# Designing a minibinder against bacterial uridine kinase

Target, bacterial uridine kinase: MDSINQPFVIGIGGGTGSGKTYIAKQLQKIDPSKIILISHDHYYKDRSDIPLEDRKKINYDEPAAIDGDLFAKQMLALKSGHSIDMPLYDFSTHTRQNTTQKVKPAPVIIIEGILILTDKRIRDLLDLTIFVEADPDIRLARRLERDIGERDRSFEESINQYLISAQPMHDKYVEPGKDEADIIINNNRTIEELEDALETIRARILEVLENSN

Starting minibinder: SAEERFRFVFNQFDEKNQELIRRLYRLVARHSRSKGYTDEEIYEMMEILAKLFLSIQRARERQ

The predicted pose of the binder on its target:
């Protein structure tokens, strides 16, 4: 059996501010040498062709903003045992960087992003699908903490983008992915409830890693 | 004042949500002050945020 030809692919969907990236990182920490993490957010189309003020107005919450063909091609390549040159995206300037990161396949591949479940080509690659949900007000709070605290966005920009694009696009494109999930994690309130859900997924990953060698 | 309007909405939340809003206030205030915003303008932002949170919670209750 060729272990490189059969990586186990975990998809983690969920809305902005749900905590999906945190959960993905916790799962990678189980064995960083055998688990790779791919963020869908690096696959936004490069719009360095327009000024920053216009890039700020793009709807980044819809599938059209994503380089879906590249993402599907590269995830298939990884699952098929081939290395990829993963793009790197600068979220502060809304541009794709000039350099890429070489990524080798691993026994476990975690793909995470708000829009990963909208593309059948990606859904067909997933061996385990996880949807991370949180109440809309909690997700909004977490998004504001990131946008204002980490990305230097103004309050007005953050609220406007939420009302005009993030909330309606979540309802249209993100929330339906819950119906595709094998496991739903509710990440609203207690660390204890989150830890219980993670323990179940952790056990599944460890089983996969044991069988891979 | 904008502070009084914000506190009126803020007091309608339970303790857990109040702590979340306090955390957001500290973040918004620090960032906005670095950009030259006045305290009155910051409380206007927080009033908007608190009202949006309340609206989201009421929509969930209606299911």
């Amino acid at each position: 059996m060729d272990s490189i030809n059969q990586p186990f692919v975990i998809g983690i969907g969920g809305g902005t501010g749900s905590g999906k990236t945190y959960i993905a990182k916790q799962l990678q920490k189980i064995d960083p040498s055998k688990i790779i993490l791919i963020s869908h957010d690096h696959y936004y189309k490069d719009r360095s062709d327009i000024p920053l003020e216009d890039r700020k107005k793009i709807n980044y919450d819809e599938p059209a903003a994503i380089d879906g063909d590249l993402f599907a091609k590269q995830m298939l390549a990884l699952k098929s045992g081939h290395s990829i040159d993963m793009p790197l995206y600068d979220f502060s300037t809304h541009t794709r960087q000039n350099t890429t990161q070489k990524v080798k396949p691993a026994p476990v591949i975690i793909i995470e992003g708000i829009l990963i479940l909208t593309d059948k080509r990606i859904r067909d690659l997933l061996d385990l699908t996880i949807f991370v949900e949180a109440d809309p007000d909690i997700r909004l709070a977490r998004r504001l903490e990131r946008d204002i605290g980490e990305r230097d966005r103004s309050f007005e920009e953050s609220i406007n983008q939420y009302l005009i694009s993030a909330q309606p696009m979540h309802d249209k494109y993100v929330e339906p992915g819950k119906d595709e999930a094998d496991i739903i994690i509710n990440n609203n309130r207690t660390i204890e409830e989150l830890e219980d859900a993670l323990e179940t997924i952790r056990a599944r990953i460890l089983e996969v890693l044991e069988n891979s060698n | 004042s904008a502070e009084e309007r914000f506190r009126f909405v803020f007091n309608q939340f339970d303790e857990k949500n109040q702590e979340l809003i306090r955390r957001l206030y500290r973040l918004v205030a620090r960032h906005s002050r670095s950009k030259g915003y006045t305290d009155e303008e910051i409380y206007e932002m927080m009033e908007i945020l608190a009202k949006l949170f309340l609206s989201i919670q009421r929509a969930r209750e209606r299911q």

All structures and binding outcomes here are computed predictions, with no affinity measurements behind them.

1. How does L27I compare with the starting design? Prediction: It is a far better predicted binder. On the binder's second helix, Leu27 rests against the target's Glu145, Ile148 and Gly149. Ile27 keeps Glu145 and Ile148 but leaves Gly149, and binder Gln57 loses its hydrogen bond to target Asp137. These contacts do not explain the gain, though a side chain that branches next to the backbone may fit better here. This design becomes the baseline, the best so far, on which the next step builds.

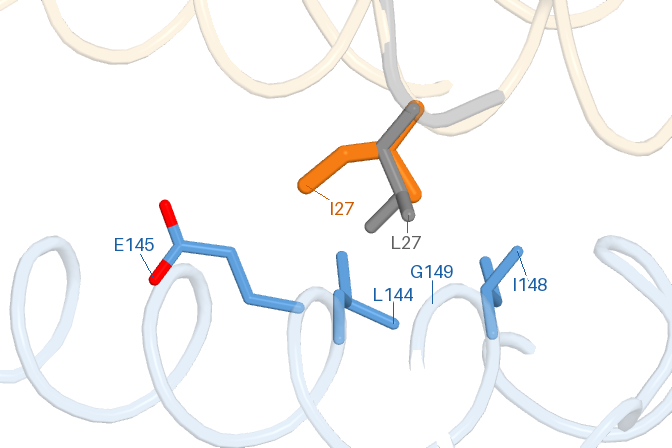
L27I beside target Leu144, Glu145, Ile148 and Gly149, with the old side chain gray, the new one orange and target residues blue. Only one of the repeated predictions is pictured each time, with dashes for its possible hydrogen bonds; the text goes by what most predictions agree on, which may be fewer bonds.

2. What does F53I do on the binder's third helix? Prediction: The change makes a far poorer predicted binder. Phe53 covers the target's Asp137, Leu140 and Ala141, whereas Ile53 only grazes Asp137 and Leu140. Binder Gln57 regains its hydrogen bond to Asp137, without making up the loss. Both side chains are hydrophobic, so the reach and broad face of the ring probably matter. Phe53 stays.

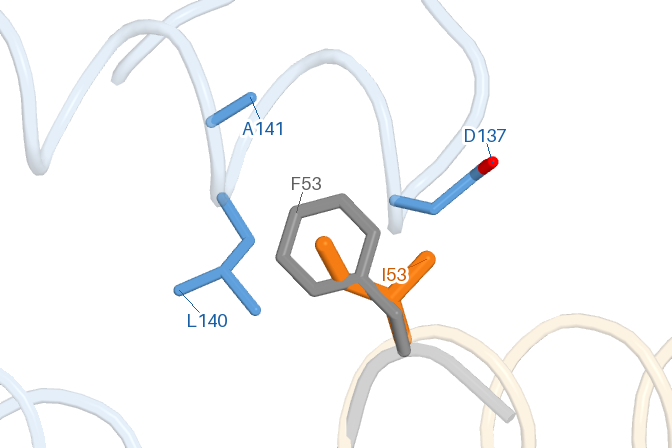
F53I with target Asp137, Leu140 and Ala141.

3. How does the design fare with K16V, on the second helix? Prediction: A better predicted binder results. In the baseline, Lys16 forms a salt bridge with target Asp135 and touches Ile138. Val16 instead lies against target Arg189, and the hydrogen bond from binder Gln57 to target Asp137 returns. Lysine sat near the positive Arg189 in the starting design, so removing its charge may ease some repulsion, although that is only an inference. K16V joins the baseline.

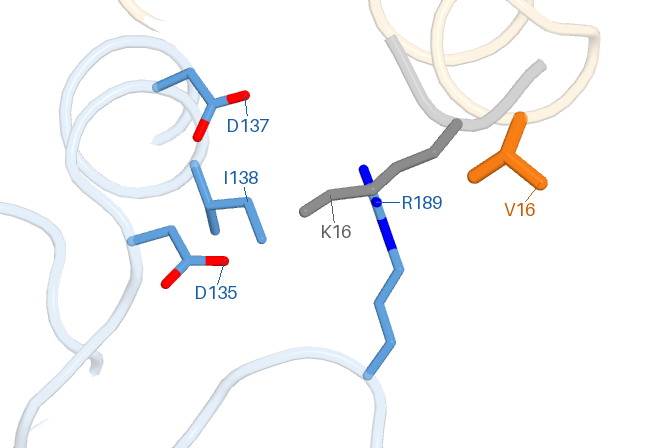
K16V with target Asp135, Asp137, Ile138 and Arg189.

4. What follows from I27R? Prediction: This is a far poorer predicted binder than the baseline. Arg27 still touches the target's Glu145 but loses Ile148, and no salt bridge appears despite the opposite charges of arginine and glutamate. The position seems to depend on nonpolar contact, even with an acidic neighbor. The baseline keeps Ile27.

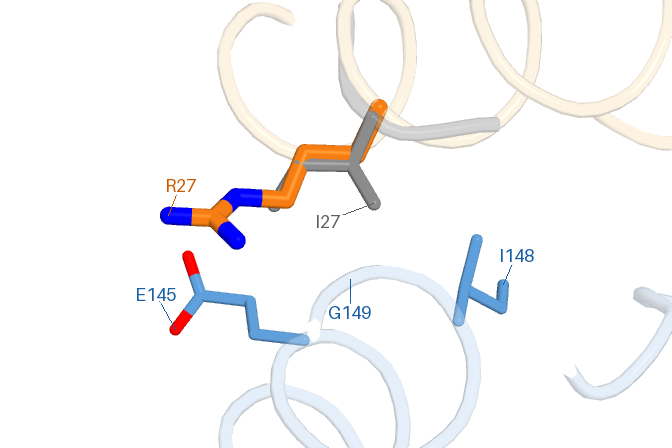
I27R near target Glu145, Ile148 and Gly149.

5. Does K35R, farther along the second helix, alter the outcome? Prediction: It yields a far poorer predicted binder. Lys35 and Arg35 each form a salt bridge with target Asp152, so the contacts leave the drop unexplained. Keeping a charge and its partner does not guarantee an equivalent design. Lys35 is retained.

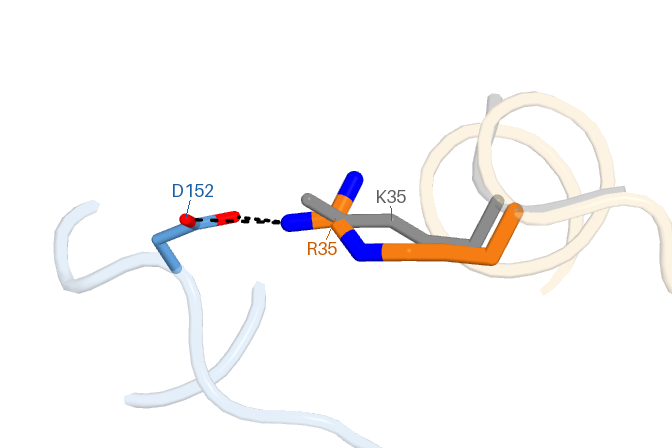
K35R beside target Asp152.

6. What happens with V28D+R60A? Prediction: The pair gives a far poorer predicted binder. In the baseline, Val28 sits against target Phe155, while Arg60 touches target Asp135 and forms a salt bridge with Asp137. The variant cannot be placed reliably on the target, so its contacts are unknown. Putting a carboxylate beside an aromatic ring and removing a charge pair could each be costly, but this step cannot separate them. Neither change is kept.

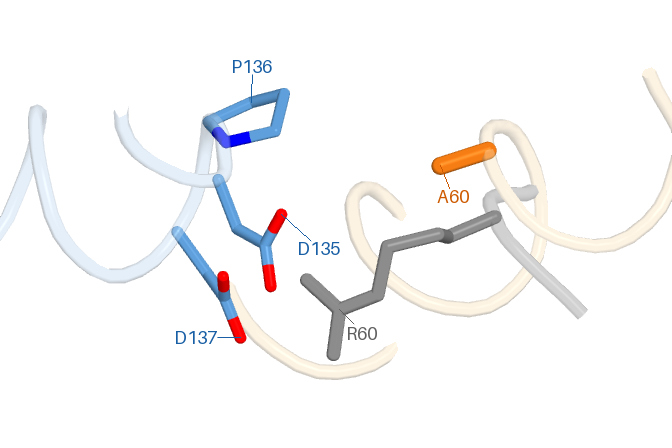
R60A with target Asp135, Pro136 and Asp137.

7. What is the effect of L52F, on the third helix? Prediction: The design becomes a far poorer predicted binder. Leu52 nestles among the target's Leu140, Tyr162 and Leu163, and with Phe52 no dependable bound arrangement emerges. A rigid aromatic ring may be too bulky, or the wrong shape, for a hydrophobic patch that accommodates leucine. Leu52 remains.

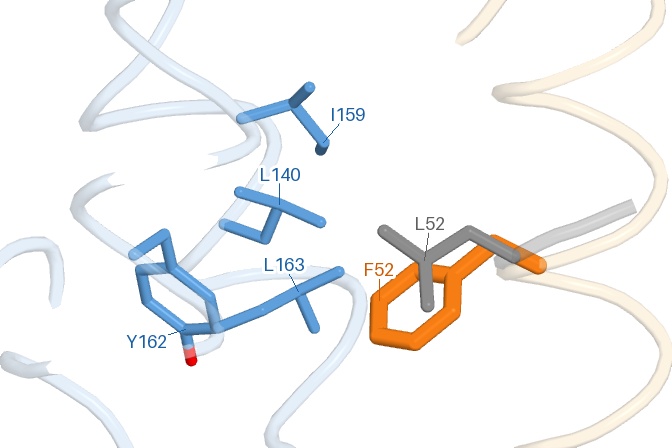
L52F among target Leu140, Ile159, Tyr162 and Leu163.

8. Where does I27V+K35H leave the design? Prediction: It is about as good a predicted binder as the baseline. Val27, branched next to the backbone like isoleucine, preserves the contacts with target Glu145 and Ile148. His35 only brushes target Asp152, where Lys35 made a salt bridge. That bridge may be dispensable, though the effects of the paired changes could also offset each other. The baseline is unchanged.

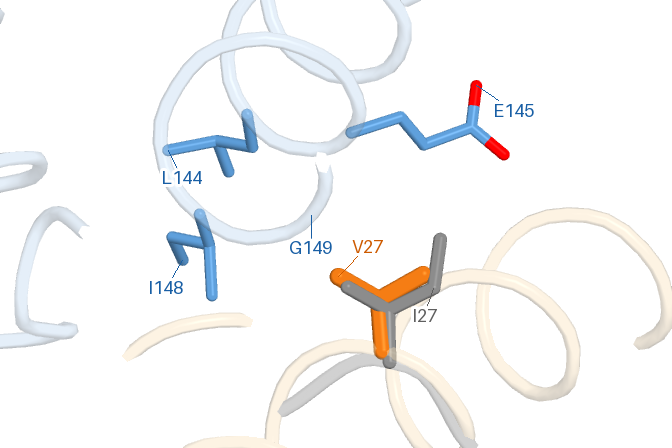
I27V with target Leu144, Glu145, Ile148 and Gly149.

9. How does I56L, on the third helix, perform? Prediction: The result is a comparable predicted binder. Leu56 meets the target's Pro136 and Asp137 just as Ile56 does, and binder Gln57 adds contact with Asp137. This site appears to accept either branching pattern in a nonpolar side chain of this size. The baseline carries Ile56 into the next step.

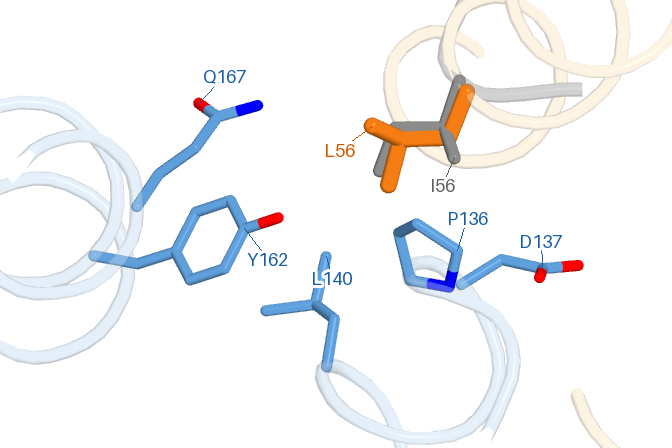
I56L with target Pro136, Asp137, Leu140, Tyr162 and Gln167.

10. What comes of L52Y? Prediction: It makes a poorer predicted binder. Tyr52 holds on to target Leu140 and Leu163 but loses Tyr162. Elsewhere, the binder's Ile48 leaves target Phe155, its Gln57 loses the hydrogen bond to Asp137, and its Arg60 leaves Asp135 and lies near the like-charged Arg189. Binder Leu49 does gain contact with target Leu140. Together with L52F, this suggests that an aromatic ring here unsettles the wider interface. The change is dropped.

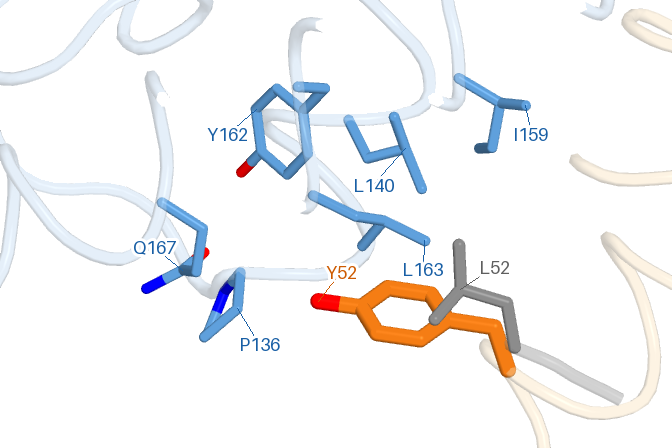
L52Y among target residues including Leu140, Ile159, Tyr162 and Leu163.

11. How does I27S+R60N compare with the baseline? Prediction: A far poorer predicted binder comes out of this step. With no trustworthy placement on the target, only the old contacts can guide an explanation. Small, polar serine probably cannot replace Ile27 against target Glu145 and Ile148, and neutral asparagine cannot reproduce the salt bridge from Arg60 to target Asp137. Either change or both could be responsible, and neither goes forward.

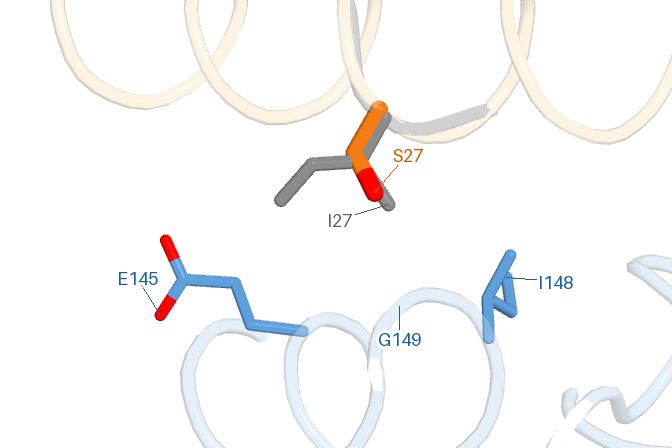
I27S, with the variant laid onto the earlier design's pose, beside target Glu145, Ile148 and Gly149.

12. What does L24K do on the second helix? Prediction: The variant is a far poorer predicted binder. Leu24 lies against the target's Ala141 and Glu145, while the lysine variant has no reliably modelled complex. Glu145 might look like a partner for lysine, but the likely cost of burying a charge in place of a nonpolar side chain seems to dominate. Leu24 stays in the baseline.

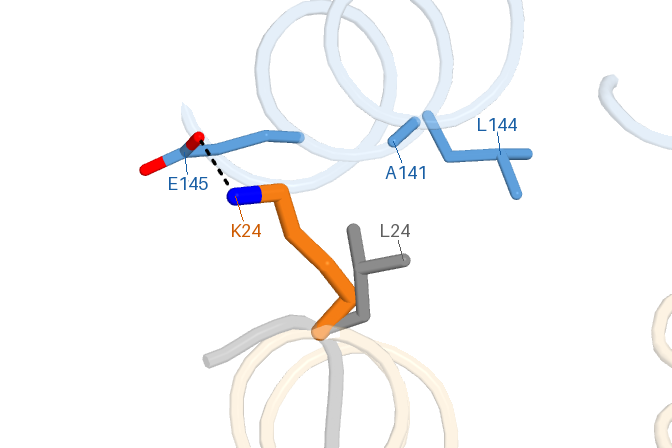
L24K with target Ala141, Leu144 and Glu145.

13. What is the outcome of V16R+I56L? Prediction: Together they make a better predicted binder. Where Val16 touched target Arg189, Arg16 lies along Asp135 and Ile138 and forms salt bridges with Asp135 and Asp137. Leu56 keeps the contacts with target Pro136 and Asp137. Binder Asn17 gains a hydrogen bond to Asp137 as Gln57 loses its own, binder Leu20 reaches target Ile138, and binder Leu24 trades Glu145 for Leu144. Since I56L alone made little difference in step 9, the gain probably comes from arginine, whose broad, positive guanidinium group suits the neighboring aspartates. Both changes enter the baseline.

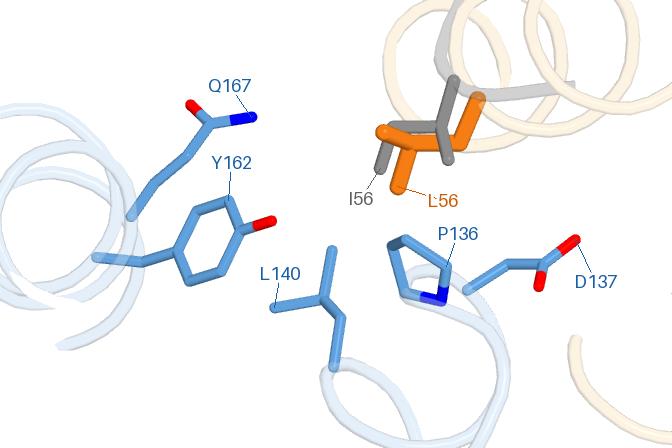
I56L beside target Pro136, Asp137, Leu140, Tyr162 and Gln167.

14. How does L20Y, on the second helix, turn out? Prediction: It is a far poorer predicted binder. Tyr20 retains leucine's contacts with target Ile138 and Ala141 and adds a hydrogen bond to Arg142. Binder Leu24 regains target Glu145, while binder Arg16 no longer lies snugly against Asp135. The larger ring may disturb its neighbors, but the contacts do not account for so large a drop. An extra hydrogen bond need not improve a design, and Leu20 is kept.

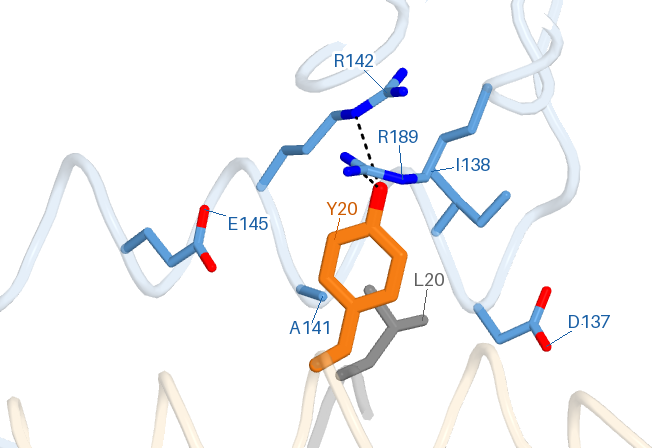
L20Y with target residues including Ile138, Ala141 and Arg142.

15. Does M45Q, on the third helix, make a difference? Prediction: It gives a roughly equivalent predicted binder. Gln45 leans on target Phe155 as Met45 does and adds a hydrogen bond to Glu156. Glutamine is similar in length to methionine, and the new bond may simply repay the cost of drawing its amide away from water. The baseline retains Met45.

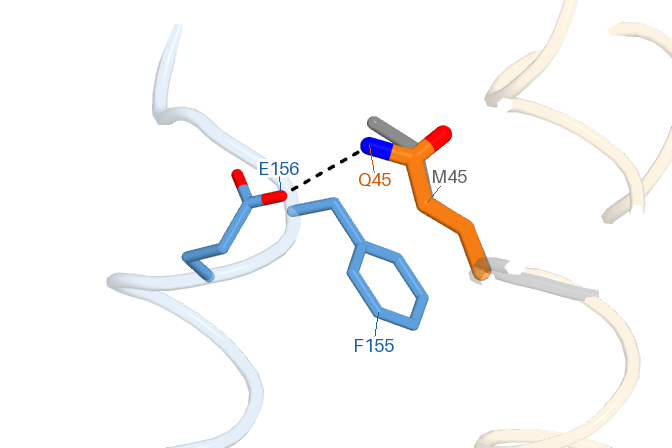
M45Q beside target Phe155 and Glu156.

16. What about M45L? Prediction: As a predicted binder, it is about level with the baseline. Leu45 maintains the contact with target Phe155, and binder Tyr37 gains a hydrogen bond to target Glu156. Methionine, glutamine and leucine all reach the ring and fare alike, which suggests a tolerant position. The change is not adopted.

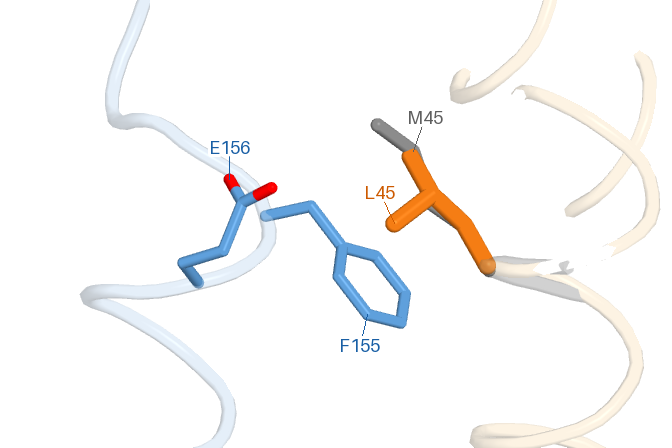
M45L beside target Phe155 and Glu156.

17. How does the design respond to R16K? Prediction: It becomes a poorer predicted binder. Arg16 bridges to the target's Asp135 and Asp137 and touches Ile138, but Lys16 finds no lasting partner. Binder Asn17 also loses its hydrogen bond to Asp137, binder Leu20 leaves Ile138, and binder Leu24 returns from target Leu144 to Glu145. Positive charge alone seems insufficient here, with arginine's reach and hydrogen-bonding geometry the likely difference. Arg16 stays.

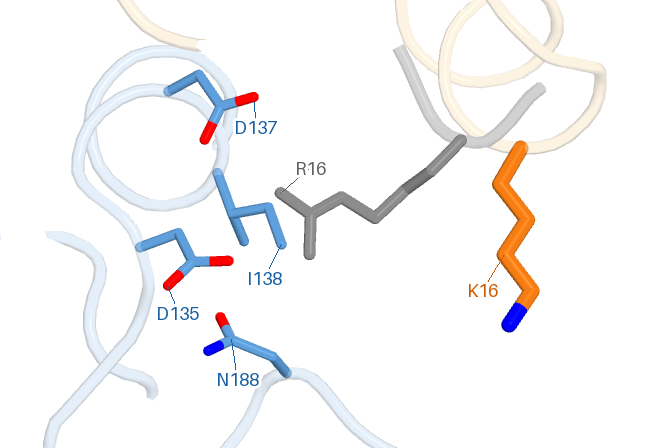
R16K with target Asp135, Asp137, Ile138 and Asn188.

The best design overall is the baseline from step 13, which differs from the start by K16R+L27I+I56L. It is a far better predicted binder than the starting design, and its interface is modelled with confidence.

Final minibinder: SAEERFRFVFNQFDERNQELIRRLYRIVARHSRSKGYTDEEIYEMMEILAKLFLSLQRARERQ

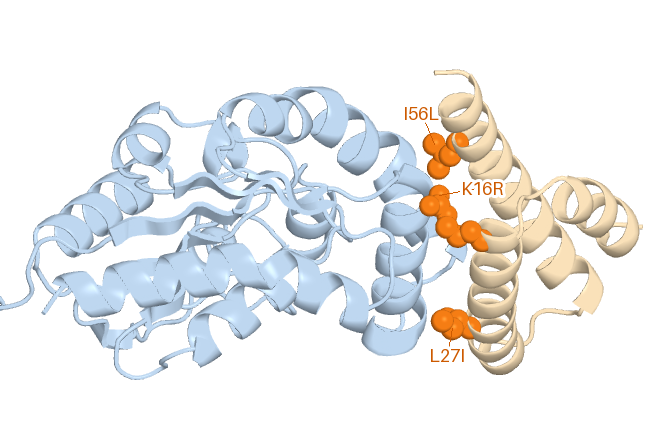
The whole final complex, with the target pale blue, the binder pale orange and the side chains that differ from the start as orange spheres.

For this target, the predictions favor a binder whose second and third helices present a closely fitted nonpolar face. That means leucine at 20 and 24 around target Ala141, leucine at 52 against Leu140, Tyr162 and Leu163, and phenylalanine at 53 over Leu140 and Ala141. Position 27, against target Glu145 and Ile148, favors a nonpolar side chain branched next to the backbone: isoleucine, or perhaps valine, which was tried only alongside another change. The binder's Val28, Met45, Ile48 and Leu49 gather around target Phe155. There is some freedom at 45, which also accepts glutamine or leucine, and at 56, which takes isoleucine or leucine.

Around that face, the predictions favor particular positive side chains opposite the target's acidic residues. The clearest case is arginine at 16, facing Asp135 and Asp137. Binder Arg60 pairs with the same aspartates and binder Arg23 with Glu145, though no step isolates the contribution of either. At 35, opposite target Asp152, lysine is favored over arginine.

The predictions argue against aromatic rings at binder positions 20 and 52, against shrinking Phe53 to isoleucine, and against positive charges at 24 or 27, however inviting the target's nearby Glu145 may look.